# Antibody side chains on the strand surface of a DUF2283 protein

The target, a DUF2283 domain-containing protein from Bacillota, offers this antibody Fv a surface of strands and adjoining loops, where exposed hydrophobic side chains lie among acidic and basic ones.

Target sequence: MKFRYDPDADALYIRFNESSICETEEISQGVLLDIDEEGKLVGLEILNASKKLGKPPLTVEVELSKAATI

Starting design: VH: QVQLVQSGAEVKKPGSSVKVSCKASGGFEYTDAFHWVRQAPGQGLEWMGIIFVHNGRAYYNQRFKGRVTITADESTSTAYMELSSLRSEDTAVYYCARAHVTGMSYGPLDVWGQGTLVTVSS VL: DIVMTQTPLSLSVTPGQPASISCRSSQSLLDDFGFTLLHWYLQKPGQSPQLLIYEASNRASGVPDRFSGSGSGTDFTLKISRVEAEDVGVYYCMQSFQILLTFGQGTKLEIK

Structure prediction before any mutation:
């Protein structure tokens, strides 16, 4: 998973895998999904990112939730 | 499909300013960016600057040393480029062009206006 | 500034014959996501430029398949497999790797 923030465009790009992008869909204002030919998610684009996510530096924290015991 | 319609040709004196308009038929989209590119007679293409619709910020080619101002009016779906302190070397056709902004690219320039001839005569 | 250098600057071609135009950038145009940010435009006489090829090798909508683009890194080629009279004009390469967009000098294509 790769993140790129472009300060000139104020755009954040998150790429989940290396599949080719077949289609890009704006699902809400300034939030775009990049989709491969099978309909699977390849990337997420966020425009006006500083207003949506806060100004850099950005921190990413990943916390795994507890799984239910079977 | 968008079309870009520019204002008409202008004849200017040295030291004056010119403001060229570029109207996007069908309106602005949040992902739009508008570039300005000029072409002196018999010469190649020269990038002048860009404006992003989503935040209204503009960036300029430093060759123009602050003589260029690029703006956009969302209510009229019109971008503007103003070039001040005109010189005879500024005689050119001025184009507006659209790109979609992504986190991956500033181009390509997929739609171009018809061009606006600005003549600076002494 | 990324300098874009085209060769040749002028080209005369007999109709039906192939044509090839080279573009070289002063640095790699391959981004960290694997996109090659090089585009080709045609400016027909008296017209605005129009997009032909984007991202080195993709034809823009409505562009005939006799046009093809190739290359990566710093060396790029536009090919026309069989030149037609409507192909006359000036061809430009352009990089969008940096916000400061730069064009090649242009290649004028003429029919013999």

All structures and outcomes here come from computation, not from experiment. Numbering is sequential along each chain. Antibody residues are labelled heavy or light, and unlabelled residues belong to the target.

## Heavy tyrosine 30 to arginine, light phenylalanine 35 to leucine

Against the starting baseline, this variant ranks far lower for predicted binding. Heavy Tyr30, in CDR-H1, lies against Gln29, Gly30 and Leu47 and hydrogen-bonds to Asn48 and Lys52, while light Phe35, in CDR-L1, rests on Arg15. Losing both rings plausibly costs packing, but the variant cannot be placed reliably on the target.

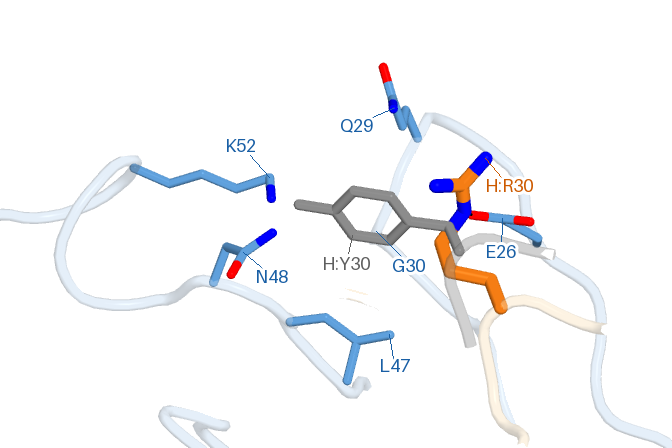
Heavy tyrosine 30 to arginine near Leu47, Asn48 and Lys52, with the old side chain gray, the new orange and target residues blue. These views use one predicted model apiece and draw its polar contacts as dashes; some don't hold up in repeat predictions, and the text doesn't count them.

## Heavy tyrosine 30 to phenylalanine, heavy threonine 102 to serine

With these swaps, predicted binding gets worse. Phenylalanine lacks the hydrogen-bonding hydroxyl, whereas heavy Thr102, in CDR-H3, only grazes Glu45 to begin with. The hydroxyl seems the likelier loss, though no dependable structure confirms it.

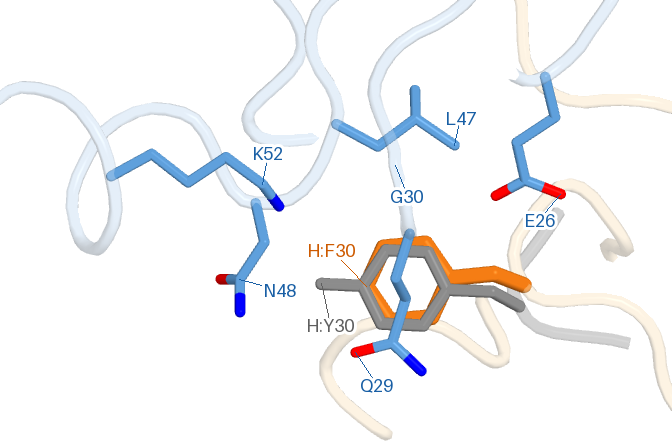
Heavy tyrosine 30 to phenylalanine near Asn48 and Lys52.

## Heavy tyrosine 30 to glutamine, heavy phenylalanine 52 to methionine

The expected effect on affinity is strongly detrimental. Heavy Phe52, in CDR-H2, covers the target loop at Asp8 and Ala9. Flexible chains may substitute poorly for both flat rings, but their new contacts are uncertain.

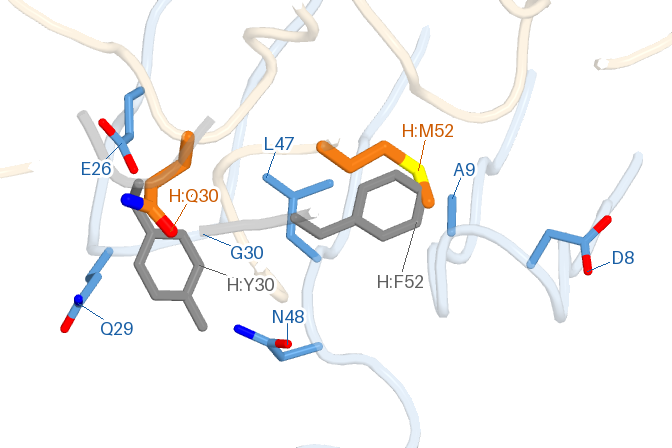
Heavy tyrosine 30 to glutamine and phenylalanine 52 to methionine, with Asp8, Ala9 and Leu47.

## Heavy methionine 104 to alanine, light isoleucine 99 to leucine, light leucine 100 to proline

Predicted binding with this combination worsens. In the baseline, heavy Met104 in CDR-H3 touches Tyr13; in CDR-L3, light Ile99 touches Asp8 and light Leu100 has no lasting partner. Proline might distort that loop, but the modelled complex is too uncertain to explain the decline.

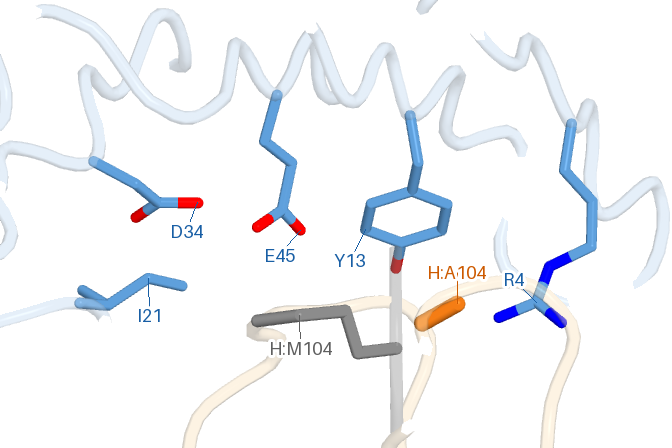
Heavy methionine 104 to alanine near Tyr13.

## Heavy glycine 103 to arginine, heavy serine 105 to alanine, light aspartate 32 to serine

Modelled with the target, this variant appears to be a stronger binder. In CDR-H3, heavy Gly103 only skims the surface, whereas arginine lies against Tyr13 and Ile21 and makes a backbone hydrogen bond to Glu45. Heavy Ala105 brushes Asp6 and Ala9, where serine has no regular contact.

In CDR-L1, light Ser32 keeps a backbone hydrogen bond to Lys2 and replaces aspartate's salt bridge to Arg4 with a hydrogen bond. Fuller coverage of the strands may explain the gain. All three swaps enter the baseline.

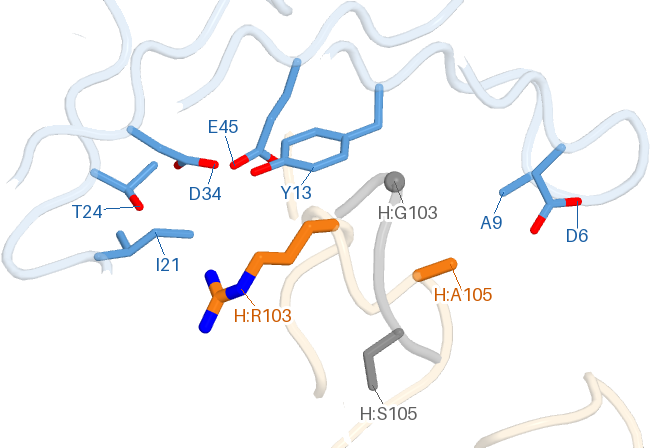
Heavy glycine 103 to arginine and serine 105 to alanine, with Asp6, Tyr13, Ile21 and Glu45.

## Heavy threonine 102 to valine, heavy methionine 104 to alanine

The computed outcome of these swaps is an improvement in binding. Heavy Val102 grazes Glu45 as threonine does. Heavy Met104 has no stable contact in the current baseline, but alanine settles against Ala11, Leu12 and Tyr13, and heavy Arg103 gains a backbone hydrogen bond to Arg4, though light Ser32 loses its bond there.

A small side chain may let the loop sit closer. The same alanine appears in an earlier decline, so companions and context seem to matter. Both swaps are carried forward.

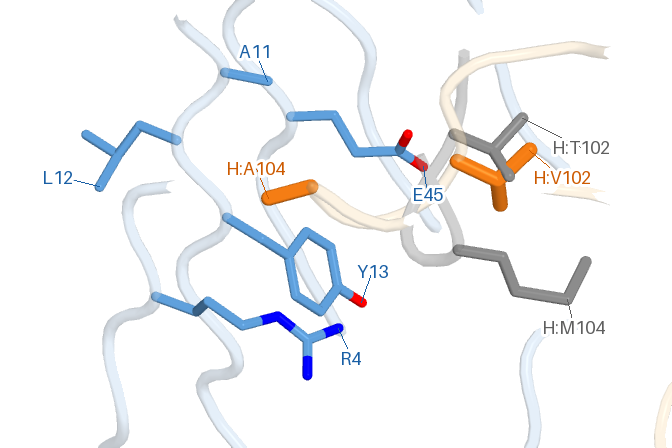
Heavy methionine 104 to alanine and threonine 102 to valine near Ala11, Tyr13 and Glu45, with the old binder overlaid on the new pose.

## Heavy valine 101 to isoleucine, light isoleucine 99 to leucine

Compared with the baseline, this variant ranks about equally for predicted binding. Heavy residue 101, in CDR-H3, still meets Leu47, and light residue 99 still meets Asp8, as befits exchanges between similar aliphatic groups. Neither swap is kept.

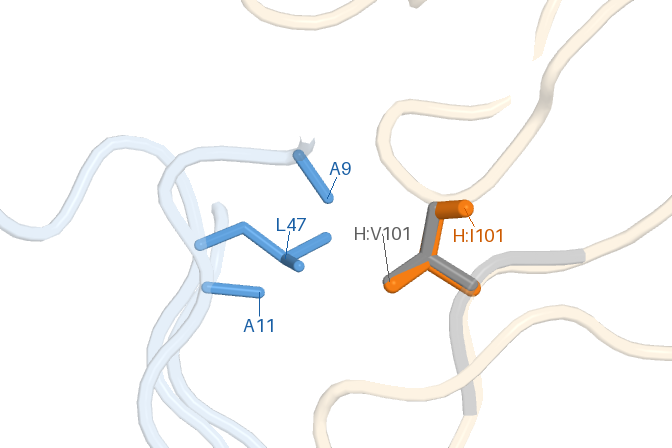
Heavy valine 101 to isoleucine near Ala9, Ala11 and Leu47.

## Heavy arginine 103 to serine, heavy tyrosine 106 to alanine, light phenylalanine 33 to methionine

Here modelled binding gets much worse. Heavy Ser103 preserves arginine's backbone bonds and Tyr13 contact, and light Met33, in CDR-L1, still covers Lys2, Arg4, Tyr13 and Arg15. Heavy Tyr106, in CDR-H3, hydrogen-bonds to Asp6 and lies against Asp6 and Ala9, and alanine gives all of this up. That is the most visible loss, although it is not isolated.

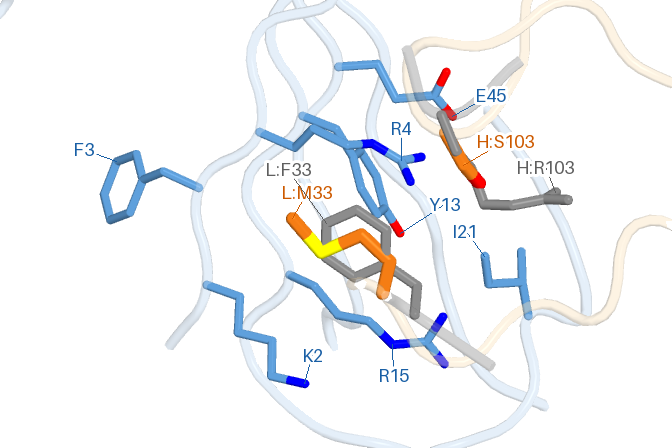
Light phenylalanine 33 to methionine and heavy arginine 103 to serine, with Arg4, Tyr13 and Glu45.

## Heavy tyrosine 59 to arginine, heavy arginine 103 to tryptophan, light phenylalanine 33 to proline

The predicted effect on affinity is severely detrimental. Heavy Arg59, in CDR-H2, adds a salt bridge to tyrosine's contact with Asp8, and heavy Trp103 additionally reaches Ile21 and Asp34. However, light Pro33 loses Lys2, heavy Ala104 loses Leu12 and heavy Tyr106 loses Ala9. The new contacts may come at the expense of the surrounding fit.

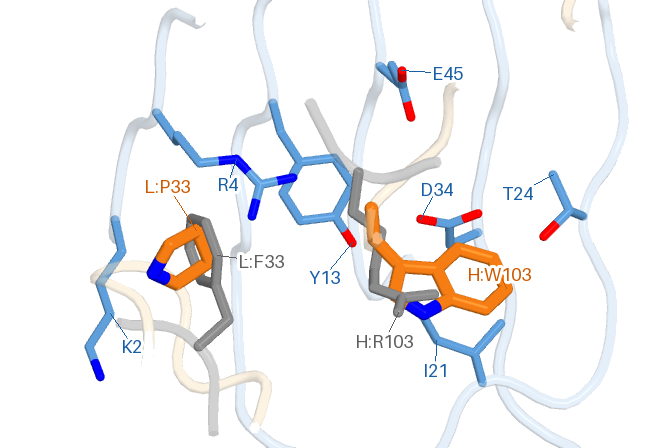
Heavy arginine 103 to tryptophan and light phenylalanine 33 to proline, with Lys2, Tyr13 and Ile21.

## Heavy arginine 103 to glutamate, alanine 104 to leucine and tyrosine 106 to lysine

Computed binding with these swaps worsens sharply. Heavy Glu103 loses Tyr13 and the backbone bond to Arg4, and brings negative charge near Glu45. Heavy Leu104 bonds through the backbone to Arg4 and Glu45 but leaves Ala11 and Leu12, suggesting a displaced loop. Heavy Lys106 trades ring packing for a salt bridge to Asp6.

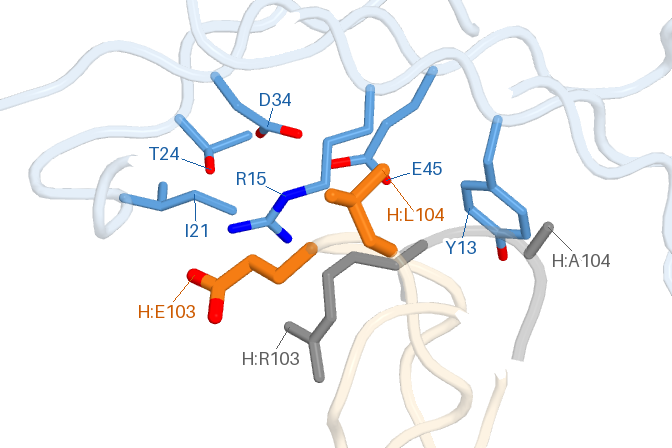
Heavy alanine 104 to leucine and arginine 103 to glutamate near Tyr13 and Glu45, with the old binder overlaid on the new pose.

## Heavy valine 101 to isoleucine, light phenylalanine 35 to tyrosine

In the modelled complex, this variant seems to bind more strongly. Heavy Ile101 keeps the contact with Leu47, while light Tyr35 hydrogen-bonds to Arg15, which phenylalanine simply rests on. Since the earlier isoleucine variant is neutral, the new hydroxyl is the likelier contributor, though neither swap is tested alone. Both join the baseline.

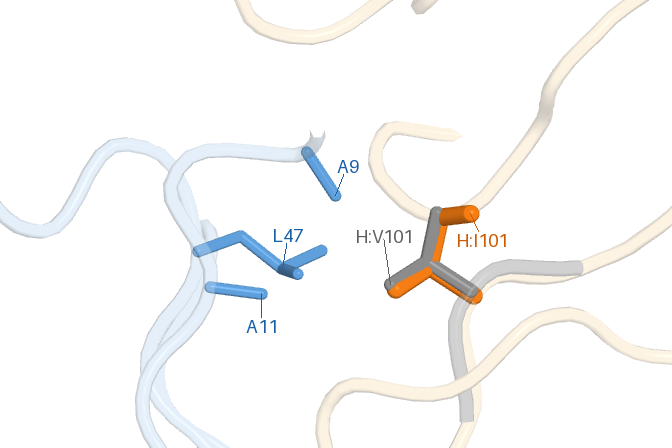
Heavy valine 101 to isoleucine beside Leu47.

## Heavy tyrosine 106 to aspartate, light phenylalanine 33 to asparagine

The predicted outcome of this pair is a steep decline in binding. The rings covering Asp6 and Ala9 and the basic patch around Tyr13 both disappear, and aspartate may repel Asp6. No trustworthy arrangement emerges to check that reading.

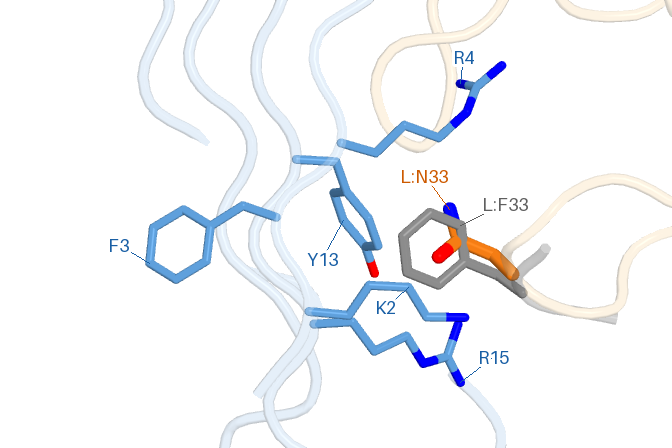
Light phenylalanine 33 to asparagine near Lys2, Arg4, Tyr13 and Arg15.

## Heavy phenylalanine 52 to valine, alanine 104 to valine and tyrosine 106 to glutamine

Set against the baseline, this variant ranks far lower for expected binding. It removes both rings from around Ala9 and adds branching where alanine fits against the target strand. Lost packing and crowding are plausible, but its position on the target is unresolved.

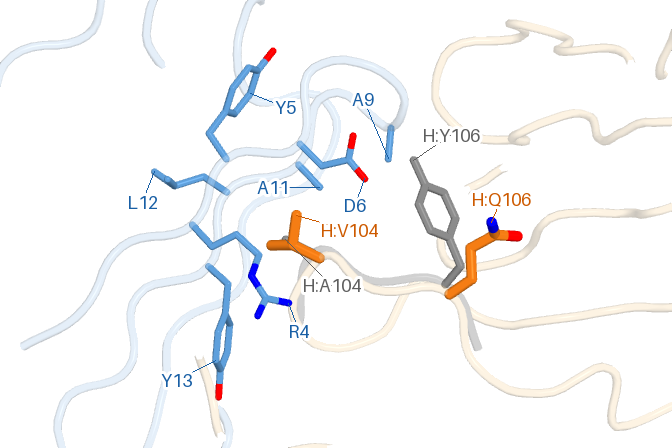
Heavy alanine 104 to valine and tyrosine 106 to glutamine, with Asp6, Ala11 and Tyr13.

## Heavy tyrosine 106 to arginine, light serine 32 to isoleucine

For this pair, predicted binding gets worse. Light Ile32 retains the backbone bond to Lys2. Heavy Arg106 forms a salt bridge with Asp6 but lacks tyrosine's packing there and at Ala9, suggesting that complementary charge does not replace the ring.

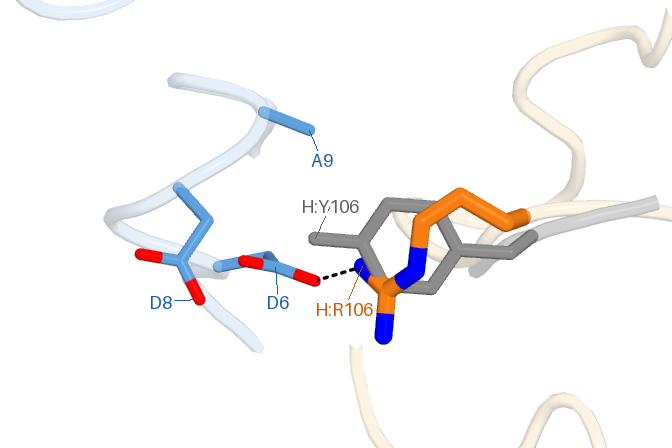
Heavy tyrosine 106 to arginine near Asp6, Asp8 and Ala9.

## Heavy threonine 31 to arginine, light leucine 100 to proline

The computed effect on affinity is detrimental. Heavy Thr31, in CDR-H1, touches the target's Leu32 and Leu47; arginine keeps only Leu32, and its charge probably suits this hydrophobic patch poorly. Light residue 100 stays off the target, yet light Ile99 and heavy Tyr106 lose packing, perhaps an indirect effect of proline.

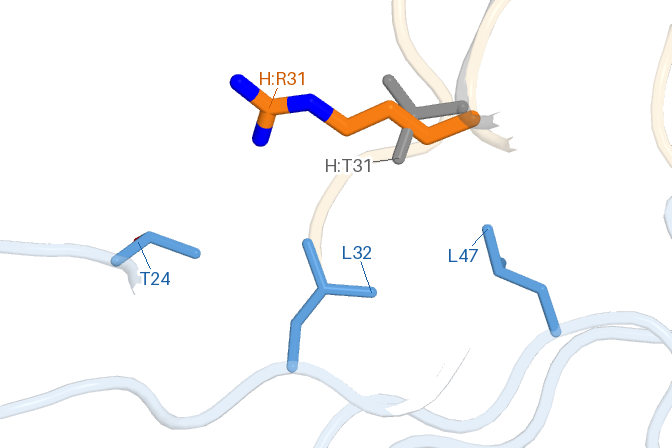
Heavy threonine 31 to arginine near the target's Leu32 and Leu47.

## Heavy threonine 31 to arginine, heavy phenylalanine 52 to tyrosine

Expected binding with these swaps worsens greatly. Heavy Arg31 again loses Leu47, and heavy Tyr106 again loses packing, this time without proline. Heavy Tyr52 retains Asp8 and Ala9, so the contacts do not explain the larger decline.

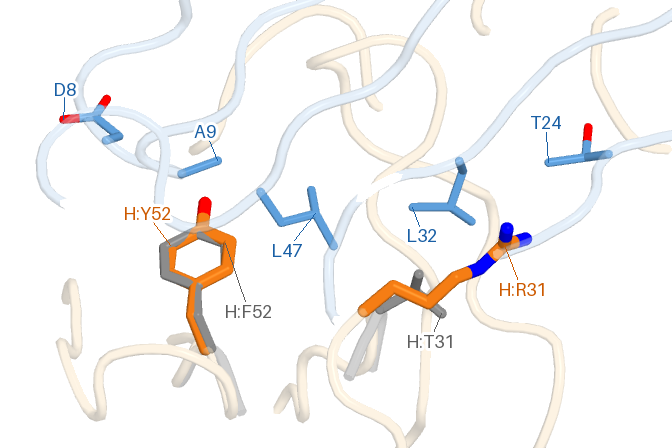
Heavy threonine 31 to arginine and phenylalanine 52 to tyrosine, with Asp8, Ala9 and Leu47.

## Heavy phenylalanine 52 to valine, heavy alanine 104 to tyrosine

As modelled, this variant appears to be a much weaker binder. Heavy Val52 leaves Asp8 and scarcely reaches Ala9. Heavy Tyr104 abandons Ala11, Leu12 and Tyr13 to brush Arg4, while heavy Arg103 loses its Arg4 bond and heavy Tyr106 its packing. Valine seems too short and tyrosine too bulky, and the baseline stands.

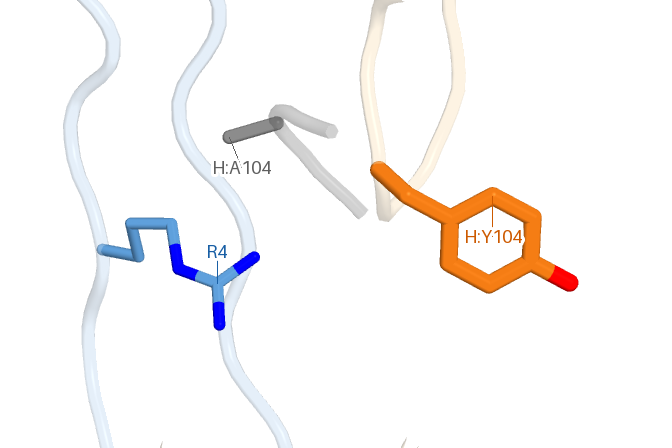
Heavy alanine 104 to tyrosine near Arg4, with the old binder overlaid on the new pose.

## The resulting design

The best design carries heavy Ile101, Val102, Arg103, Ala104 and Ala105 with light Ser32 and Tyr35. Its predicted binding is far better than that of the starting design, and its interface is modelled with moderate confidence.

Final design: VH: QVQLVQSGAEVKKPGSSVKVSCKASGGFEYTDAFHWVRQAPGQGLEWMGIIFVHNGRAYYNQRFKGRVTITADESTSTAYMELSSLRSEDTAVYYCARAHIVRAAYGPLDVWGQGTLVTVSS VL: DIVMTQTPLSLSVTPGQPASISCRSSQSLLDSFGYTLLHWYLQKPGQSPQLLIYEASNRASGVPDRFSGSGSGTDFTLKISRVEAEDVGVYYCMQSFQILLTFGQGTKLEIK

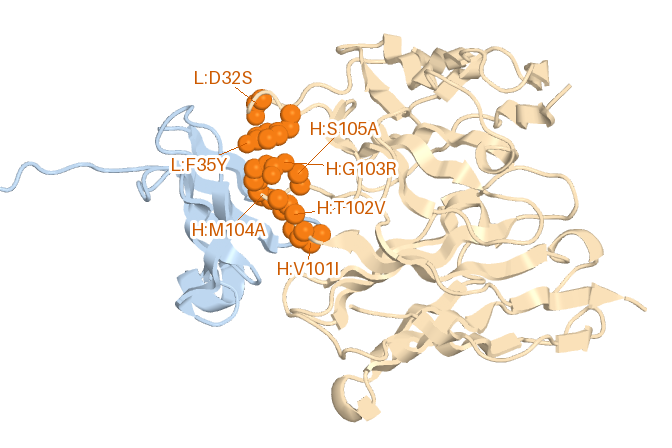
The final complex, with the target pale blue, the binder pale orange and changed side chains as orange spheres.

## What this target wants

The predictions favor aromatic rings at heavy Tyr30, Phe52 and Tyr106 and at light Phe33 and Tyr35, with the tyrosines also hydrogen-bonding to polar target side chains. Around the target's Leu47, they favor uncharged packing from heavy Thr31 and an aliphatic heavy residue 101. Heavy His54 at Ala9 and the light Asp31 salt bridge to Arg4 persist, but are untested.

Along the strands, the preferred CDR-H3 pairs heavy Arg103, with its backbone bonds to Arg4 and Glu45, with a small heavy Ala104. The arginine sits near the like-charged Arg15, so its value may lie more in fit than in charge.

The predictions disfavor variants that enlarge heavy Ala104, put arginine at heavy 31 or proline at light 100, or trade interface rings for salt bridges. Because the swaps come in groups, each single-position preference remains an inference.